The target was CdiI, a ribonuclease toxin immunity protein from Klebsiella. The site spanned several strands and their adjoining loops, where hydrophobic side chains sat among glutamates.

Target sequence: MRELFGQPYDTTEENWVIKGYFDRMYSDGDFVRAIRLLVERNALNTDGAYCCFINNIENGSVEVEFAWGYPPSEEETVVVSEETCFEYLKLAAKKYIQRHPEDVCIVQGIISKLA

Starting nanobody: DVQLVESGGGLVQAGGSLRVSCAASGRTSDIKTVGWFRQAPGKEREFVAAIKWIDGSTYYADSVKGRFTISRDSAKNTVYLQMNSLKPEDTAVYYCAAFPGFSIKLIPRRGFYQYWGQGTQVTVSS

Structure prediction before any mutation:
Amino acid sequence: MRELFGQPYDTTEENWVIKGYFDRMYSDGDFVRAIRLLVERNALNTDGAYCCFINNIENGSVEVEFAWGYPPSEEETVVVSEETCFEYLKLAAKKYIQRHPEDVCIVQGIISKLA
Amino acid sequence: DVQLVESGGGLVQAGGSLRVSCAASGRTSDIKTVGWFRQAPGKEREFVAAIKWIDGSTYYADSVKGRFTISRDSAKNTVYLQMNSLKPEDTAVYYCAAFPGFSIKLIPRRGFYQYWGQGTQVTVSS
């Protein structure tokens, strides 16, 4: 089982693209490295799975862009708040720990940086 | 760091044409979208056009659609804005800007552009 959320994704769901991103990081063996970067407002990108934290220089707000596909279409791109990004990170991490209980301390330590 | 330098502004008669250029240098691998904005006297800087680096797709403000064409030369790291059928209301300082993403929802929003050029004046006379 190489996916945390699993295909097919329900594309009527607003944020299905985010599930695709975390599943790609997991299947590539990069999940822990990916979440370590996300809590620092950085991201891994690969061909077909993208994430970027984008600051608004006028008001300081932050949007998080996720995209799925090469190149991603408009329907395969979503922009969310940091709050939504980290909600999905925590959901993905819960699934990851269930499969990889040996990594619970590492993952919980990474997530604690969000508090 | 990314540097953007505009050139090609000037004075042109209504109905005429002008091409402005934006040369990018520095860490250009961080750029996913290049856009043009303009600012007329007493007005806020407004979106004009953008081009995505990855696939060359383009986006235009309604006010310039059909008259302006954005293009790129990847070998020179240069973006062009060809402005045809110019009107006096196109008079503005034209700014090149770079955006690290490619979402259509953010492309027209100037606050998300991280790098800006100095601007080039375009004046359209009657």

Both the structures and the binding changes were computed, not measured. Numbering runs sequentially along each chain, not by an antibody scheme.

Initially, the binder's CDR3 made most of the contacts. Its F102 lay against target Y50, E65, A67 and P72, and its F112 against target I54, N55, N56 and E63.

## Trial 1: P100T/G111Y

The computed verdict on P100T/G111Y in CDR3 was strongly detrimental. P100 had touched target C52 and I54, while G111 hydrogen-bonded backbone to backbone with target I57. No reliable pose emerged, perhaps because the loop needed proline's rigidity or glycine's freedom.

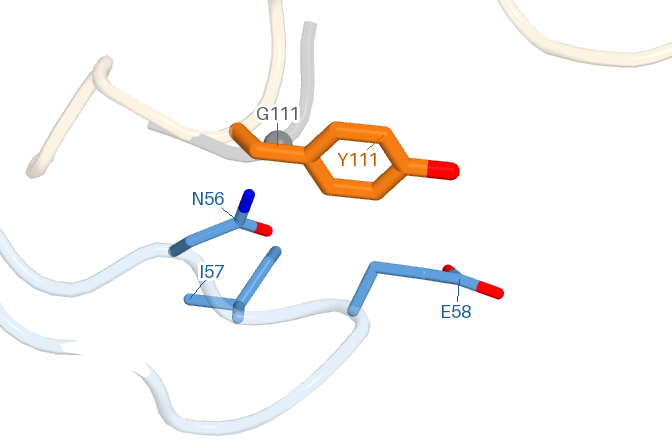
G111Y beside target N56, I57 and E58, with the old side chain gray, the new one orange and target residues blue. Only one of the repeated predictions is pictured each time, with dashes for its possible hydrogen bonds; only those that persist from model to model count as bonds in the text.

## Trial 2: I54V/G101L

I54V/G101L left the nanobody a stronger predicted binder. In CDR2, V54 gave up contacts with target Y70 and P71. In CDR3, leucine packed against target C52, I54 and E65, where glycine had only grazed the surface. Filling that space plausibly helped, though neither substitution was isolated. Both were kept.

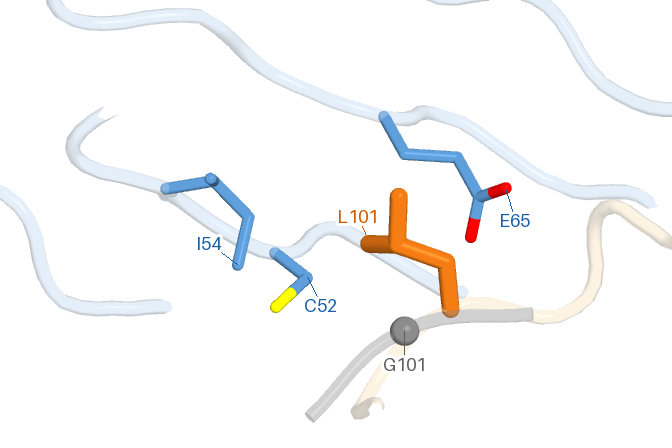
G101L with target C52, I54 and E65.

## Trial 3: F99L

The F99L variant showed much poorer modelled binding and could not be placed reliably. By now F99, in CDR3, had no persistent target contact, so the contacts did not explain the drop.

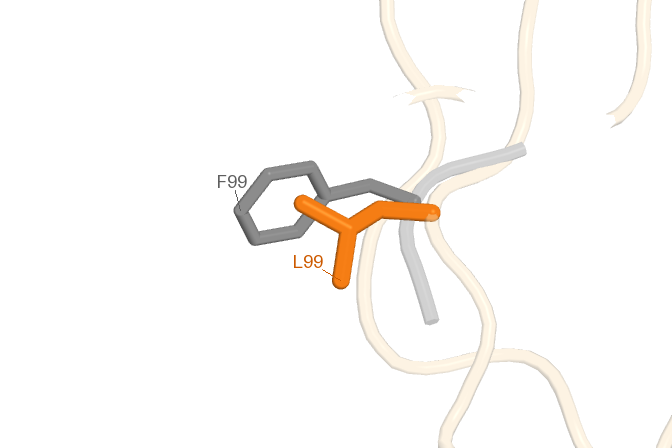
F99L overlaid on the earlier pose.

## Trial 4: L101N/S103D

Predicted affinity following L101N/S103D turned out far lower, with no dependable pose. Asparagine put a polar group where leucine had covered target C52 and I54. S103 had made a backbone hydrogen bond to target E65, which might repel an aspartate.

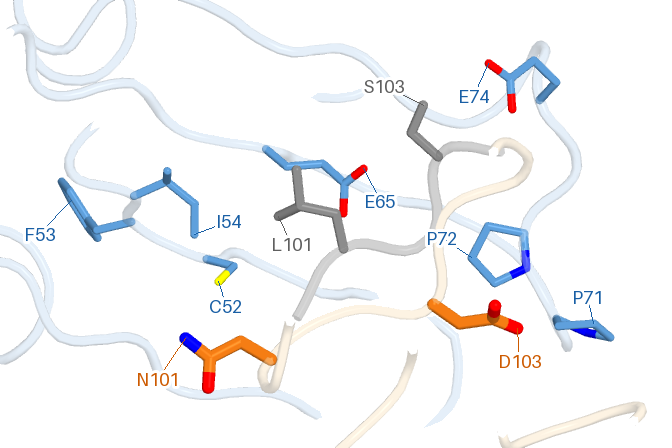
L101N/S103D on the earlier pose, near target C52, I54, E65 and E74.

## Trial 5: F102H/F112V

The binder bearing F102H/F112V was predicted to greatly underperform the best design so far. F102 had rested on target Y50, A67 and P72, and F112 on target I54 and E63. The pose became uncertain, possibly because both replacements offered less hydrophobic surface.

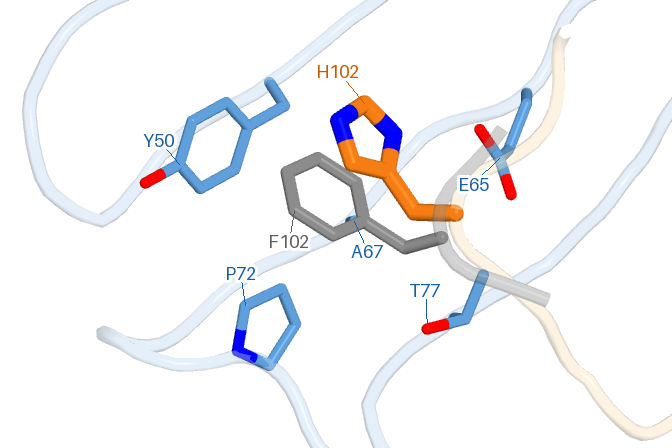
F102H among target Y50, E65, A67 and P72.

## Trial 6: L101I

L101I was judged strongly detrimental to modelled binding. Isoleucine still reached target C52, I54 and E65, but binder P100 and Q114 lost their packing against target I54. Branching closer to the backbone may have disturbed the surrounding fit.

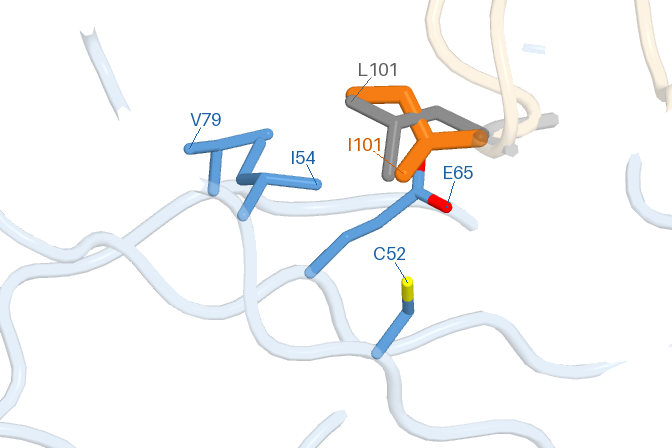
L101I with target C52, I54, E65 and V79.

## Trial 7: L101N/I104R

L101N/I104R made for a much weaker predicted binder, with no credible pose. L101 had covered target C52 and I54, and the backbone of I104 had bonded to target E74. Arginine might seem suited to that glutamate, but the accompanying loss of leucine obscured its effect.

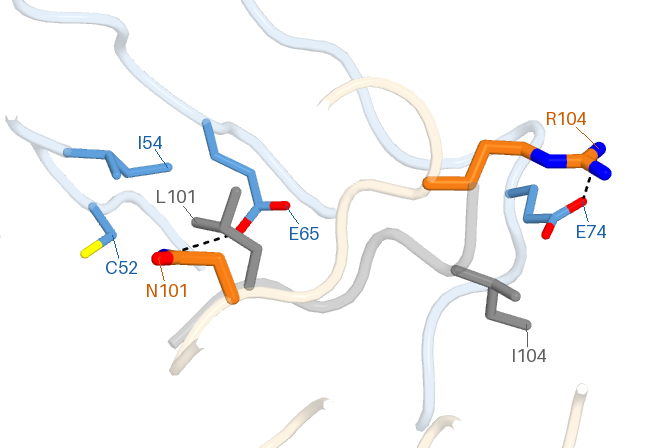
L101N/I104R near target C52, I54, E65 and E74.

## Trial 8: L101E/R110Y

The L101E/R110Y variant showed far poorer computed binding and no trustworthy pose. It put an acid where leucine had touched target E65 and removed a CDR3 arginine lying against target E58. Both charge changes probably suited this acidic surface badly.

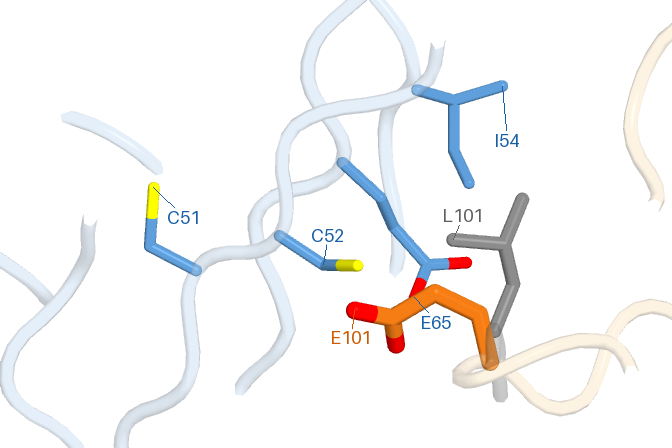
L101E on the earlier pose, near target C52, I54 and E65.

## Trial 9: P100I/F112I

Expected affinity after P100I/F112I came out much lower. I100 lost proline's contacts with target C52 and I54, while I112 kept target I54 but lost E63. The pose shifted and binder F102 lost its backbone bond to target E65, suggesting a disturbance across the loop.

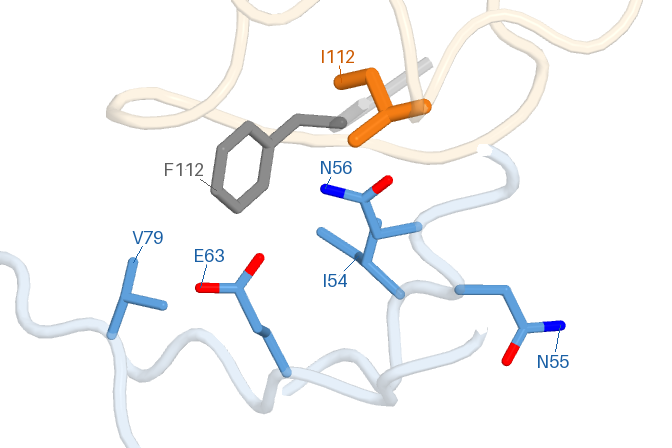
F112I beside target I54, N55, N56 and E63.

## Trial 10: F102L

With F102L, the binder fell far behind the best design so far in predicted binding, and its placement was unresolved. Leucine is hydrophobic too, so the patch formed by target Y50, A67 and P72 apparently favored a broad, flat ring.

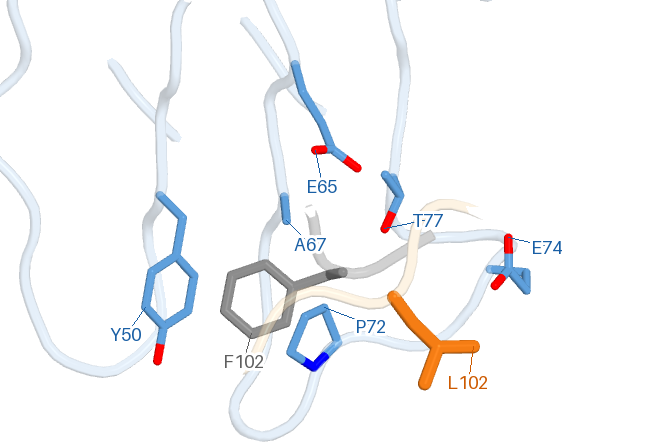
F102L among target Y50, E65, A67 and P72.

## Trial 11: L106R

The modelled effect of L106R was heavily detrimental. This CDR3 leucine had leaned on target V79, and arginine yielded no convincing pose. Despite the site's acidity, a charge was probably a poor replacement at this nonpolar contact.

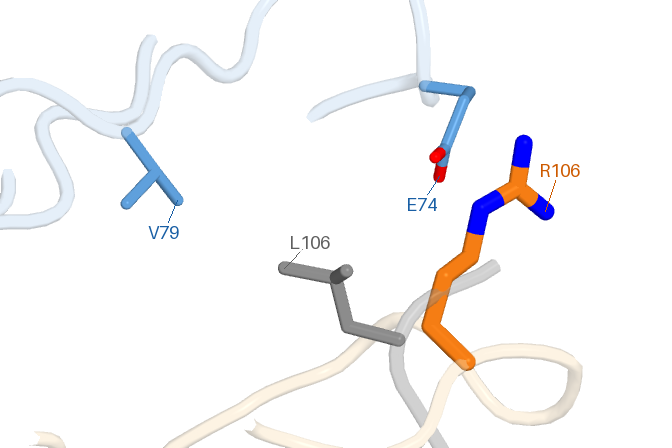
L106R on the earlier pose, with target E74 and V79.

## Trial 12: P108S

P108S left the nanobody a stronger binder by prediction and was carried forward. Neither residue held a steady target contact. Elsewhere, binder F102, S103 and K105 gained packing against target E65, T77 and V79 respectively, while binder R109 lost a salt bridge to target E58. Removing proline's constraint may have let CDR3 settle closer.

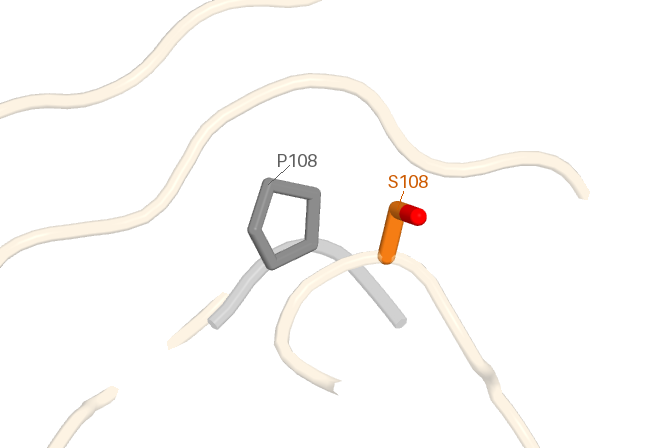
P108S, with no target residue close enough to draw.

## Trial 13: L101G/F112Y

The L101G/F112Y variant showed much poorer predicted binding. Glycine only brushed target C52, I54 and E65, where leucine had packed. Y112 retained target I54, N56 and E63 but lost N55. The vacated space was a plausible cause, although the added hydroxyl could also have mattered.

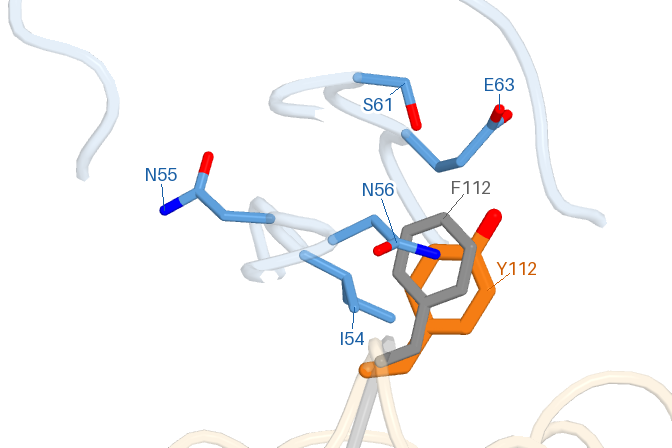
F112Y beside target I54, N55, N56 and E63.

## Trial 14: F99L/I104T

Computed affinity following F99L/I104T turned out higher, and both substitutions were kept. T104 preserved isoleucine's packing and backbone bond with target E74 and added another hydrogen bond, a natural pairing of hydroxyl and carboxylate. Binder K52 gained a salt bridge to that glutamate, while L99 just grazed target I54. F99L alone had fared badly, making threonine the likelier contributor, but that trial preceded P108S.

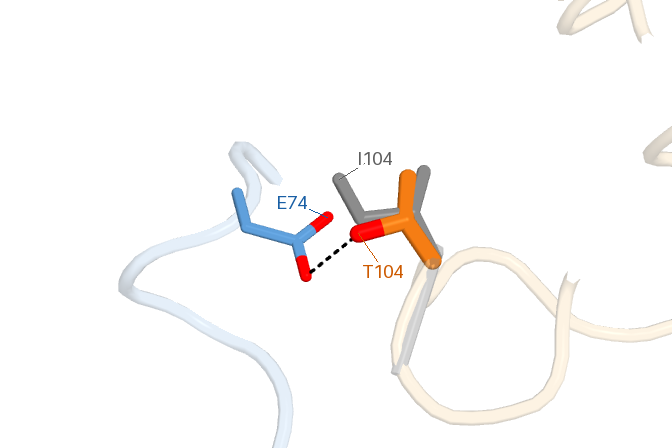
I104T with target E74.

## Trial 15: Y113R

The binder bearing Y113R greatly underperformed the best design so far in modelled binding. This CDR3 tyrosine had only skimmed target I57, and arginine found no lasting partner. Binder T104 also lost packing against target E74, but these small changes hardly explained the drop.

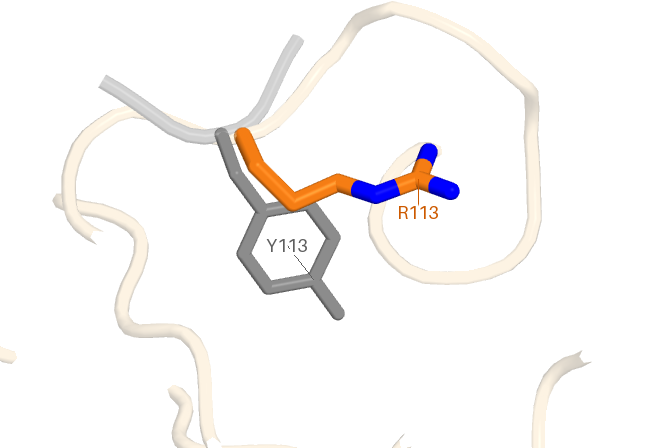
Y113R, with no target residue near enough to show.

## Trial 16: F112I

The predicted verdict on F112I alone was strongly detrimental. Isoleucine held on to target I54 but lost N55, N56 and E63, and binder K52 lost its salt bridge. The smaller side chain seemingly could not span the surface that the ring had covered.

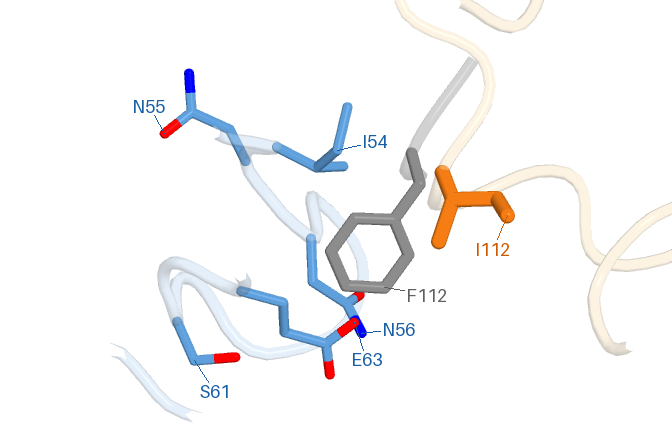
F112I with target I54, N55, N56 and E63.

## Trial 17: T104N

T104N left a far weaker predicted binder without a reliable pose. Threonine had both packed against and hydrogen-bonded to target E74. Asparagine can also donate hydrogen bonds, so shape and reach probably mattered as well as polarity.

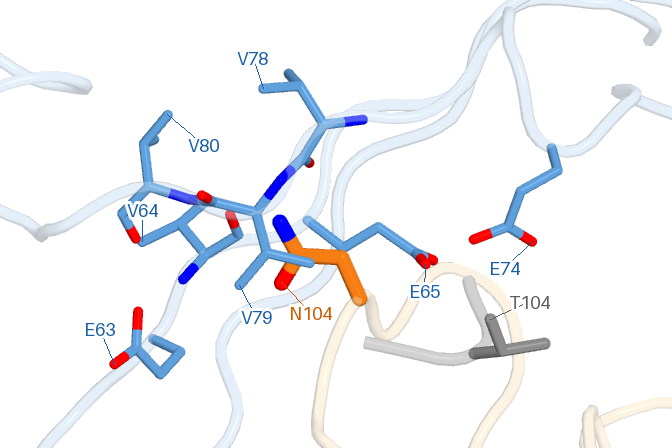
T104N on the earlier pose, near target E63, E65, E74 and V79.

## Trial 18: L101V

The L101V variant showed poorer computed binding. Valine retained leucine's contacts with target C52, I54 and E65, while binder L106 lost target E63. As with isoleucine, early branching may have fitted less well, though the contacts did not explain why valine cost less.

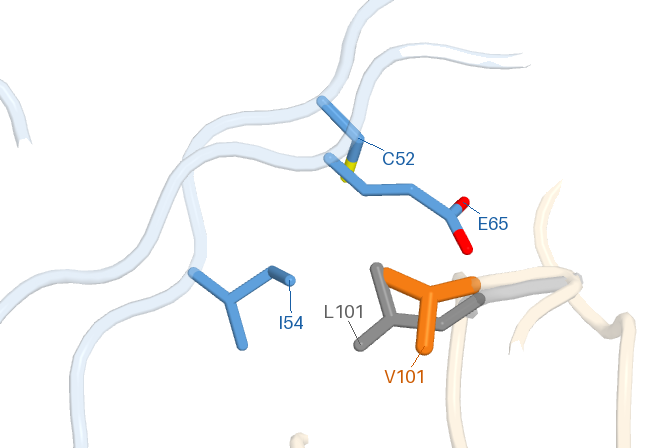
L101V with target C52, I54 and E65.

## The resulting design

The best design overall came from trial 14. It carried I54V/F99L/G101L/I104T/P108S and was predicted to bind far better than the start, with a confidently modelled interface.

Final sequence: DVQLVESGGGLVQAGGSLRVSCAASGRTSDIKTVGWFRQAPGKEREFVAAIKWVDGSTYYADSVKGRFTISRDSAKNTVYLQMNSLKPEDTAVYYCAALPLFSTKLISRRGFYQYWGQGTQVTVSS

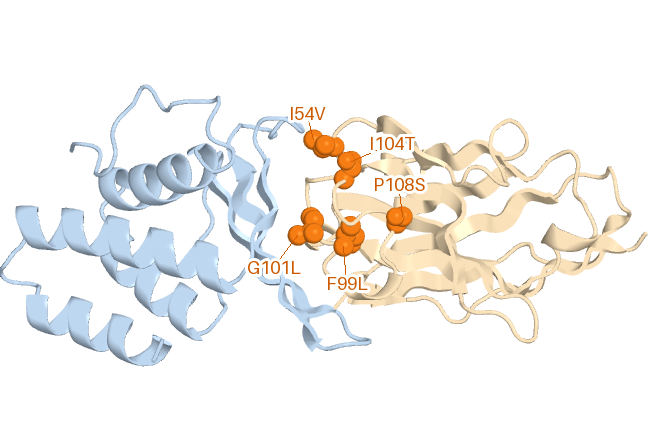
The final complex, with the target pale blue, the binder pale orange and the substituted side chains as orange spheres.

Against this target, the predictions favored a CDR3 with closely fitted hydrophobic side chains: leucine at 101 over target C52 and I54, phenylalanine at 102 against target Y50, A67 and P72, leucine at 106 on target V79, and phenylalanine at 112 across target I54, N55, N56 and E63.

Around them, the favored design gave the glutamates polar partners. Binder T104 and K52 met target E74, binder R110 paired with target E58, and the backbone at binder 102 and 103 bonded to target E65. Serine was preferred to proline at 108.

The predictions argued against replacing either phenylalanine with an aliphatic residue, beta-branching at 101, asparagine at 104, and arginine at 106 or 113. Polar residues at 101, added acids and replacements of P100 or G111 also looked worth avoiding, although these were only tried alongside other substitutions.